The target is protein TonB from Catenovulum agarivorans.

Target sequence: MKIFVLLLTSTLSFASLTANAKVYLASELTADVQPIVRVAPRYPAKAARNGVIGHVALKFVINEYGAVTNVEVTESMPEGVFDREAIKAVSKWKYKPAIIDGAPVKVMQETRLDFSLGK

Starting nanobody, numbered sequentially along the chain: QVQLVETGGGLVQTGGSLRLSCKASGRGFSNYDMGWFRQAPGKERDFVAKIDFSGSSTTYADSVKGRFTISRDNASNMVYLLMNNLKPEDTAVYYCAALRDFSFNSENEEYYNYWGQGTQVTVSS

Every structure and binding outcome below is a computational estimate, and none has been measured.

Q: In CDR2 of the starting binder, our first baseline, Phe53 rests against the target's Pro35, Ile36 and Arg38. What happens on changing phenylalanine 53 to asparagine?

A: The variant underperforms badly in silico. It has no reliable predicted placement on the target, so its contacts cannot be read. A small polar amide is probably a poor substitute for a broad ring lying across proline, isoleucine and the hydrocarbon stem of arginine. The baseline stays.

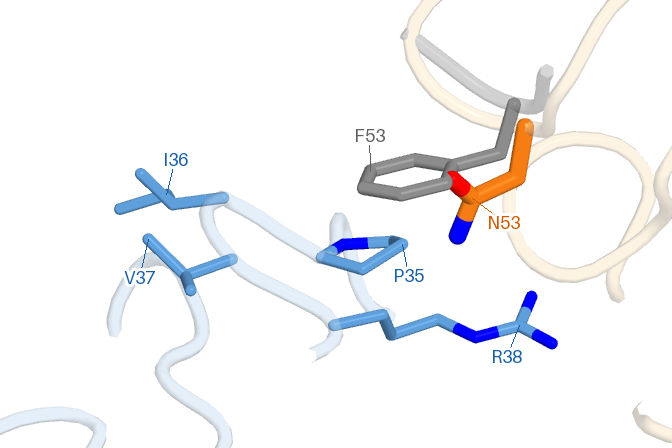
Phenylalanine 53 to asparagine beside the target's Pro35, Ile36, Val37 and Arg38, with the old side chain gray, the new one orange and target residues blue. Throughout, dashed lines are the polar contacts of just the one model drawn; some don't hold up in repeat predictions, and the text doesn't count them.

Q: The binder's Asp33, in CDR1, forms a salt bridge with the target's Arg38. How does aspartate 33 to asparagine fare?

A: It comes out behind in the prediction and is dropped. Asn33 only grazes Arg38, although the backbone of the binder's Arg100 gains a hydrogen bond to that arginine. Since asparagine keeps roughly the shape of aspartate, the missing negative charge is the likely cause.

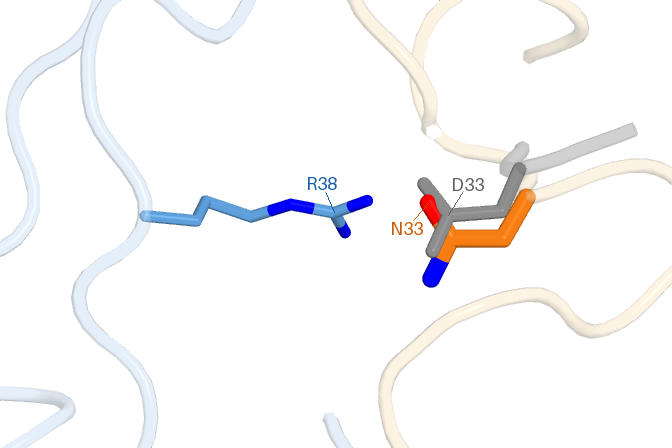
Aspartate 33 to asparagine, with the target's Arg38.

Q: In the binder's CDR3, Ser103 brushes the target's Asp114 and Ser116, while Tyr111 lies against the same residues. What is the effect of serine 103 to threonine together with tyrosine 111 to phenylalanine?

A: The pair is predicted to improve binding, and this variant becomes the baseline. Thr103 makes only light contact, as serine did, and Phe111 rests on Asp114. The binder's Asp101 loses a hydrogen bond to the target's Thr111. These contacts do not explain the gain. Threonine's preference for an extended backbone might help beside the target's strand, but neither edit can be credited separately.

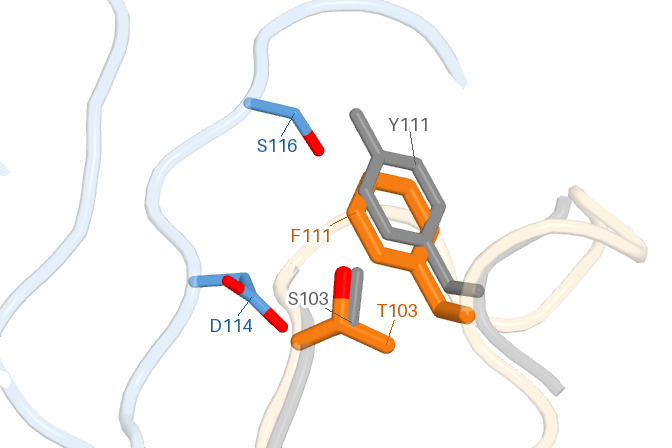
Serine 103 to threonine and tyrosine 111 to phenylalanine, with the target's Asp114 and Ser116.

Q: The binder's Asn31, in CDR1, hydrogen-bonds to the backbone of the target's Val33, touches Pro35, and bonds to Arg38 through its own backbone. What does asparagine 31 to leucine do?

A: Predicted binding is about the same, so the baseline stands. Leu31 sits against Val33 and Pro35 and keeps the backbone bond to Arg38. It cannot hydrogen-bond through its side chain, but the binder's Ser30 picks up a bond to the Val33 backbone. That bond and the added nonpolar contact may make up for the lost amide.

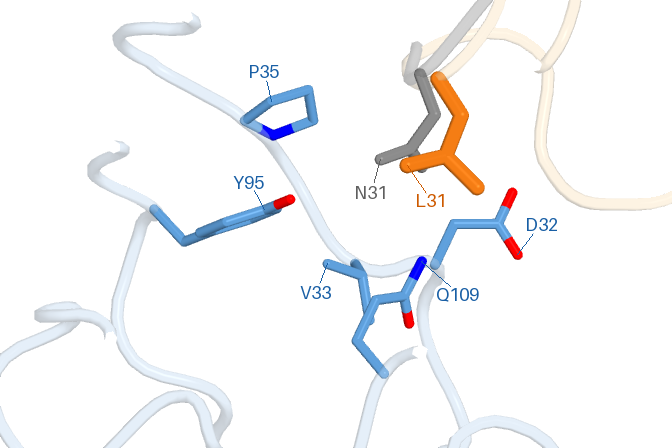
Asparagine 31 to leucine, with the target's Asp32, Val33, Pro35, Tyr95 and Gln109.

Q: The binder's Phe111 lies against the target's Asp114. How does phenylalanine 111 to serine compare?

A: This variant underperforms the baseline in silico and is set aside. Ser111 keeps no consistent contact with the target, and a hydrogen bond gained between the binder's Ser30 and the target's Val33 backbone does not rescue it. Serine is probably too short to cover the surface that a ring reaches.

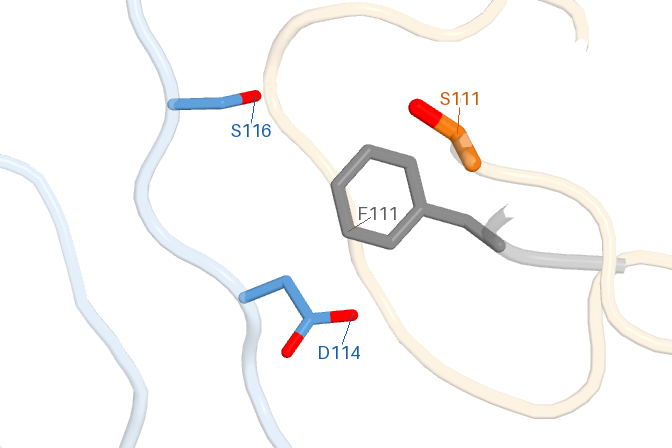
Phenylalanine 111 to serine, with the target's Asp114 and Ser116.

Q: Consider again the binder's Asp33 and its salt bridge to the target's Arg38. What follows from aspartate 33 to tryptophan?

A: The edit is predicted to impair binding severely, and it is not kept. No dependable complex emerges. Tryptophan can stack on arginine in other settings, but here it removes the charge and adds considerable bulk. Crowding may explain why it does even worse than asparagine.

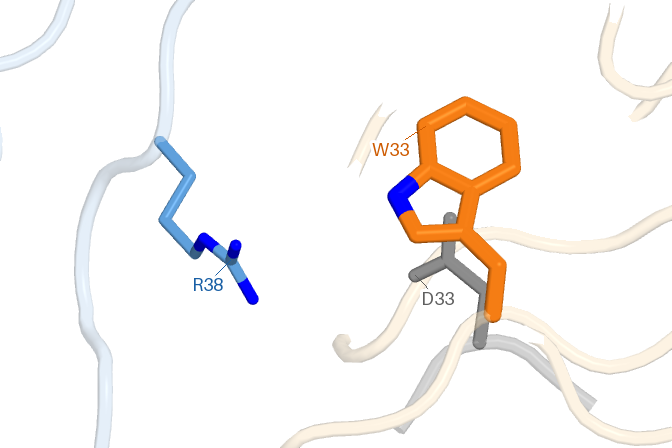
Aspartate 33 to tryptophan, with the target's Arg38.

Q: The binder's Thr103 makes glancing contact with the target's Asp114 and Ser116. What about threonine 103 to isoleucine?

A: The variant falls far behind in the prediction, leaving the baseline in place. Ile103 presses against Asp114, and the binder's Asp101 regains its hydrogen bond to the target's Thr111, so the contacts alone do not account for the drop. One possibility is that this polar spot suits a small hydroxyl side chain such as serine or threonine, whereas isoleucine shields a carboxylate from water and offers it no partner.

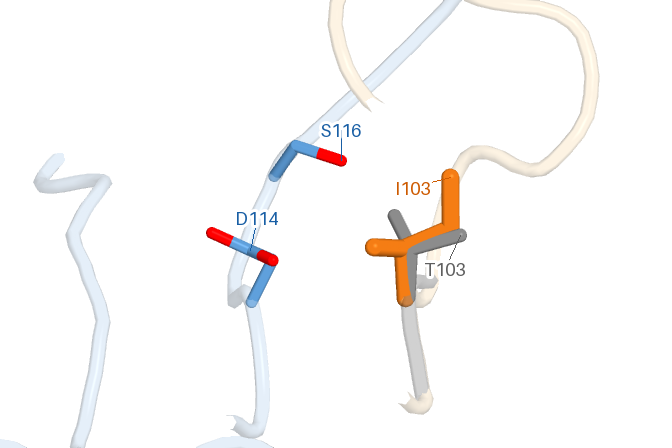
Threonine 103 to isoleucine, with the target's Asp114 and Ser116.

Q: The binder's Phe53 covers the target's Pro35, Ile36 and Arg38, and Asn105 in CDR3 skims the target's tail from Ser116 to Lys119. What comes of phenylalanine 53 to aspartate plus asparagine 105 to glutamine?

A: Together they underperform by a wide margin in silico and are discarded. The prediction finds no trustworthy binding arrangement. Position 53 is the likelier culprit, because a small polar residue there has already done badly alone, but the contribution of Gln105 cannot be separated out.

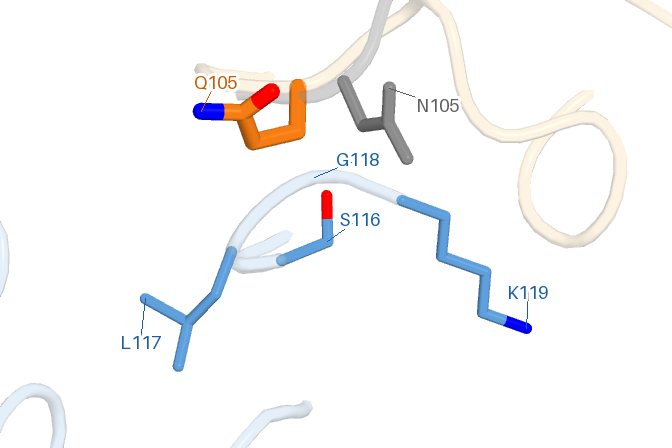
Asparagine 105 to glutamine, with the target's Ser116, Leu117, Gly118 and Lys119.

Q: With the binder's Phe53 still against the target's Pro35, Ile36 and Arg38, what is the result of phenylalanine 53 to tryptophan?

A: The variant comes out about level in the prediction, and phenylalanine is retained. Trp53 covers the same target residues, which supports the idea that this patch suits an aromatic face. The binder's Asp33 loses its salt bridge to Arg38, however, perhaps cancelling any benefit from the larger ring.

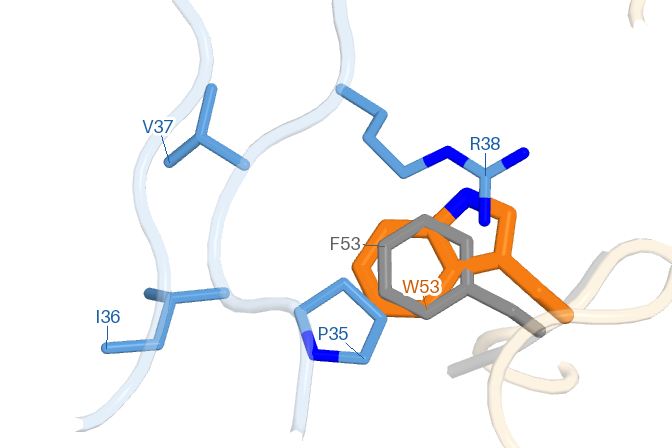
Phenylalanine 53 to tryptophan, with the target's Pro35, Ile36, Val37 and Arg38.

Q: The binder's Asp33 pairs with the target's Arg38, and Glu107 in CDR3 lies against the target's Lys119. How does a variant with aspartate 33 to tryptophan and glutamate 107 to tryptophan perform?

A: It lands far behind the baseline in the prediction and is dropped. Its position on the target is too uncertain to interpret. Both edits remove an acid from beside a basic target residue, but Trp33 alone already gave a similar result, so little can be learned about position 107.

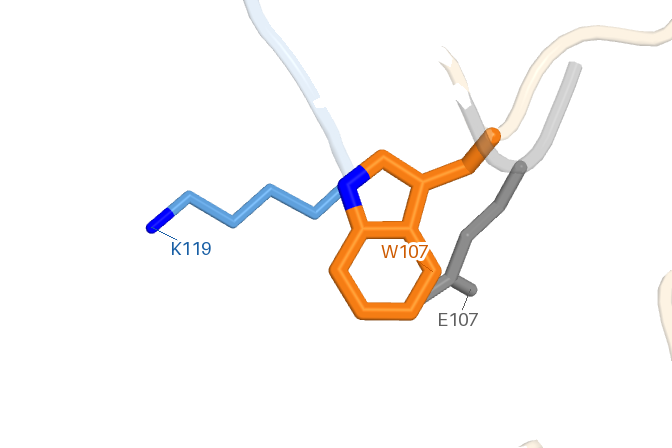
Glutamate 107 to tryptophan beside the target's Lys119, with the variant laid onto the earlier design's pose.

Q: In CDR3, the binder's Phe104 nestles against the target's Pro41, Tyr43 and Phe115 and hydrogen-bonds backbone to backbone with Asp114. Its neighbor Asn105 lightly touches the target's Ser116 through Lys119. What happens with phenylalanine 104 to valine and asparagine 105 to arginine?

A: A large loss of binding is predicted, so the baseline holds. No convincing complex is modelled. Valine may be too small to fill the aromatic patch, and arginine may bring a positive charge too near Lys119. Either edit, or both, could be responsible.

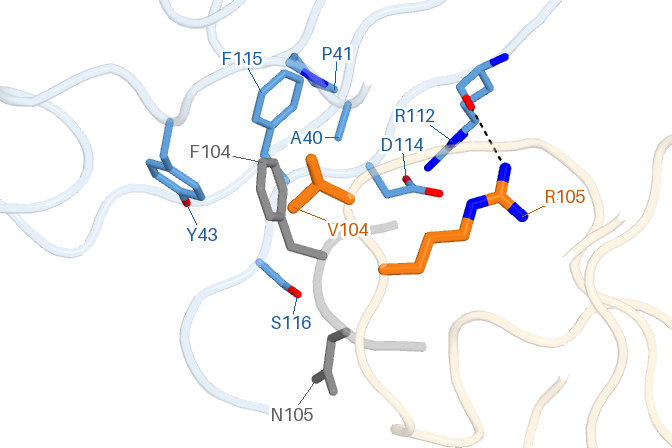
Phenylalanine 104 to valine and asparagine 105 to arginine, with target residues including Pro41, Tyr43, Asp114, Phe115 and Ser116.

Q: The binder's Asp101, in CDR3, sits against Arg112 on the target's strand. What is the effect of aspartate 101 to tyrosine?

A: The variant strongly outperforms in silico and becomes the baseline. Tyr101 lies across both Thr111 and Arg112 of the target. Further along, the binder's Asn105 now contacts Lys119 and hydrogen-bonds to its backbone, while the binder's Phe102 gives up its backbone bond with Arg112. An acid might seem the natural partner for arginine, but Asp101 was not modelled as forming a salt bridge. The ring probably gains by covering more of the strand, including arginine's long side chain.

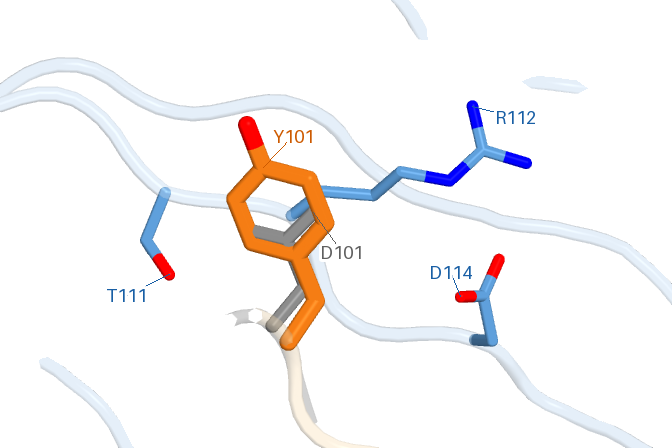
Aspartate 101 to tyrosine, with the target's Thr111, Arg112 and Asp114.

Q: In this baseline, the binder's Phe111 rests on the target's Asp114 and Ser116. What does phenylalanine 111 to glutamate do?

A: It is predicted to impair binding and is not carried forward. Glu111 places a negative charge close to Asp114, and the binder's Asn105 loses its contact and hydrogen bond with the target's Lys119. Repulsion probably contributes, but uncharged serine also did worse here, so losing the ring may matter in its own right.

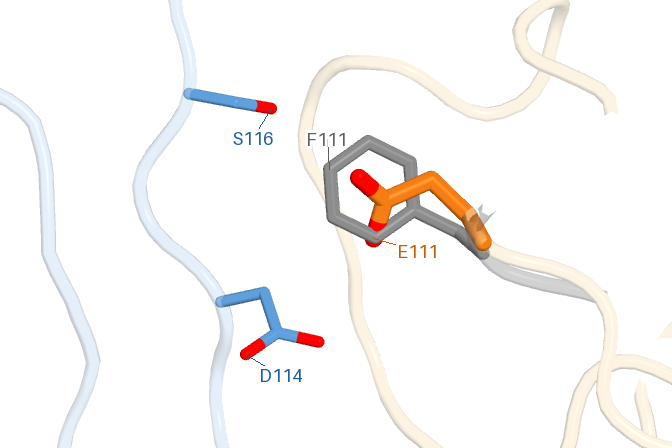
Phenylalanine 111 to glutamate, with the target's Asp114 and Ser116.

Q: The binder's Asn31 engages the target's Val33, Pro35 and Arg38. In CDR3, Phe102 fits against the target's Ala40, Pro41 and Leu113 and shares backbone hydrogen bonding with Asp114. How do asparagine 31 to serine and phenylalanine 102 to asparagine fare together?

A: The prediction puts them far behind, and the baseline is unchanged. Ser31 preserves the contacts of asparagine. Asn102 leaves Ala40 and Pro41, touching the target's Arg38, Trp93 and Leu113 and bonding through its backbone to Arg112 and Asp114. The binder's Thr103 gains contact and a hydrogen bond with Asp114, but Asn105 loses its hold on the target's Ser116 and Lys119. Removing the ring from a nonpolar patch looks like the main cost, though neither edit is tested alone.

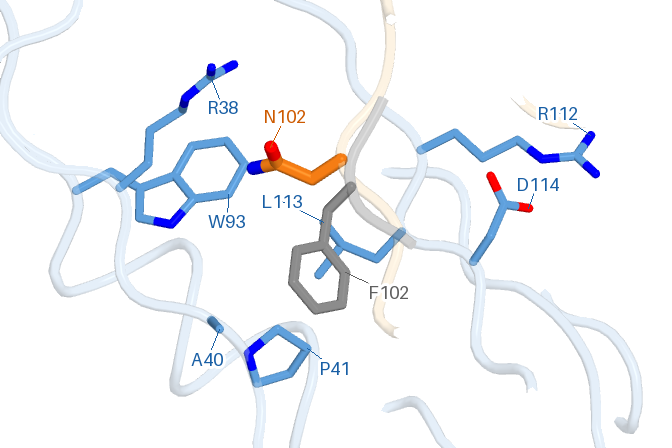
Phenylalanine 102 to asparagine, with target residues including Arg38, Ala40, Pro41, Trp93 and Leu113.

Q: Start again from the binder's Asn31, beside the target's Val33, Pro35 and Arg38, and Phe102, against the target's Ala40, Pro41 and Leu113. What comes of asparagine 31 to proline with phenylalanine 102 to leucine?

A: This variant underperforms heavily in silico and is dropped. Pro31 touches only Pro35, losing the hydrogen bonds to Val33 and Arg38. Leu102 keeps the backbone bond with Asp114 and contacts the target's Trp93 and Leu113, but not Ala40 or Pro41. Proline lacks a backbone NH and constrains the loop, while leucine may not span the patch as phenylalanine does. Their separate effects remain unknown.

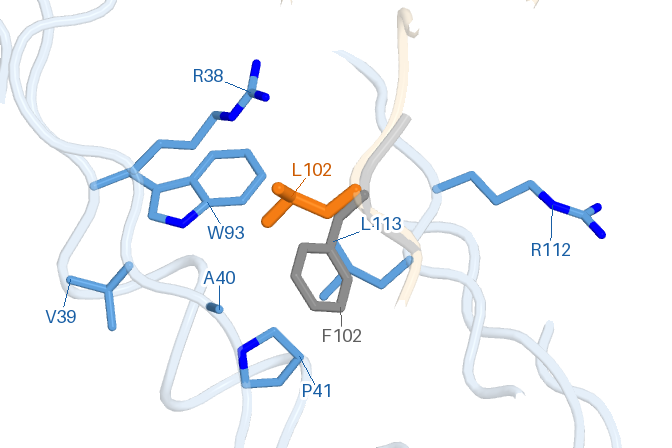
Phenylalanine 102 to leucine, with target residues including Ala40, Pro41, Trp93 and Leu113.

The best design overall carries aspartate 101 to tyrosine, serine 103 to threonine and tyrosine 111 to phenylalanine. It comes out far ahead of the starting nanobody in the prediction, and its interface is modelled with confidence.

Final sequence: QVQLVETGGGLVQTGGSLRLSCKASGRGFSNYDMGWFRQAPGKERDFVAKIDFSGSSTTYADSVKGRFTISRDNASNMVYLLMNNLKPEDTAVYYCAALRYFTFNSENEEFYNYWGQGTQVTVSS

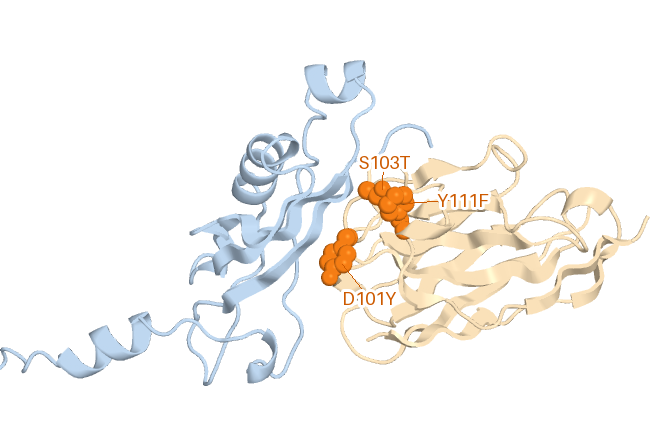
The whole final complex, with the target pale blue, the binder pale orange and the side chains that differ from the start as orange spheres.

Against this target, the predictions favor a CDR3 that runs alongside the strand from Thr111 to Phe115, pairs its backbone with Asp114 and presents aromatic rings. The clearest single gain is the binder's Tyr101 over the target's Thr111 and Arg112. The binder's Phe102 covers the target's Ala40, Pro41 and Leu113, and Phe104 covers Pro41, Tyr43 and Phe115. Both look worth keeping, although they were only changed alongside other edits. Near the target's Asp114 and Ser116, the predictions favor a ring at binder position 111 and a small hydroxyl side chain at 103. The binder's Asn105 and Glu107 meet the target's tail, but their individual importance is untested.

On the target loop from Asp32 to Arg38, the predictions favor phenylalanine or tryptophan at binder position 53 and aspartate at 33 to pair with Arg38. Binder position 31 accepts asparagine or leucine, both of which keep the backbone bond to Arg38, and the binder's Arg27 retains an untested salt bridge to Asp32. The binder changes to avoid are a small polar residue at 53, a neutral or bulky replacement at 33, isoleucine at 103, and serine or an acid at 111. Shrinking the side chains at 102 or 104, or placing proline at 31, also calls for caution.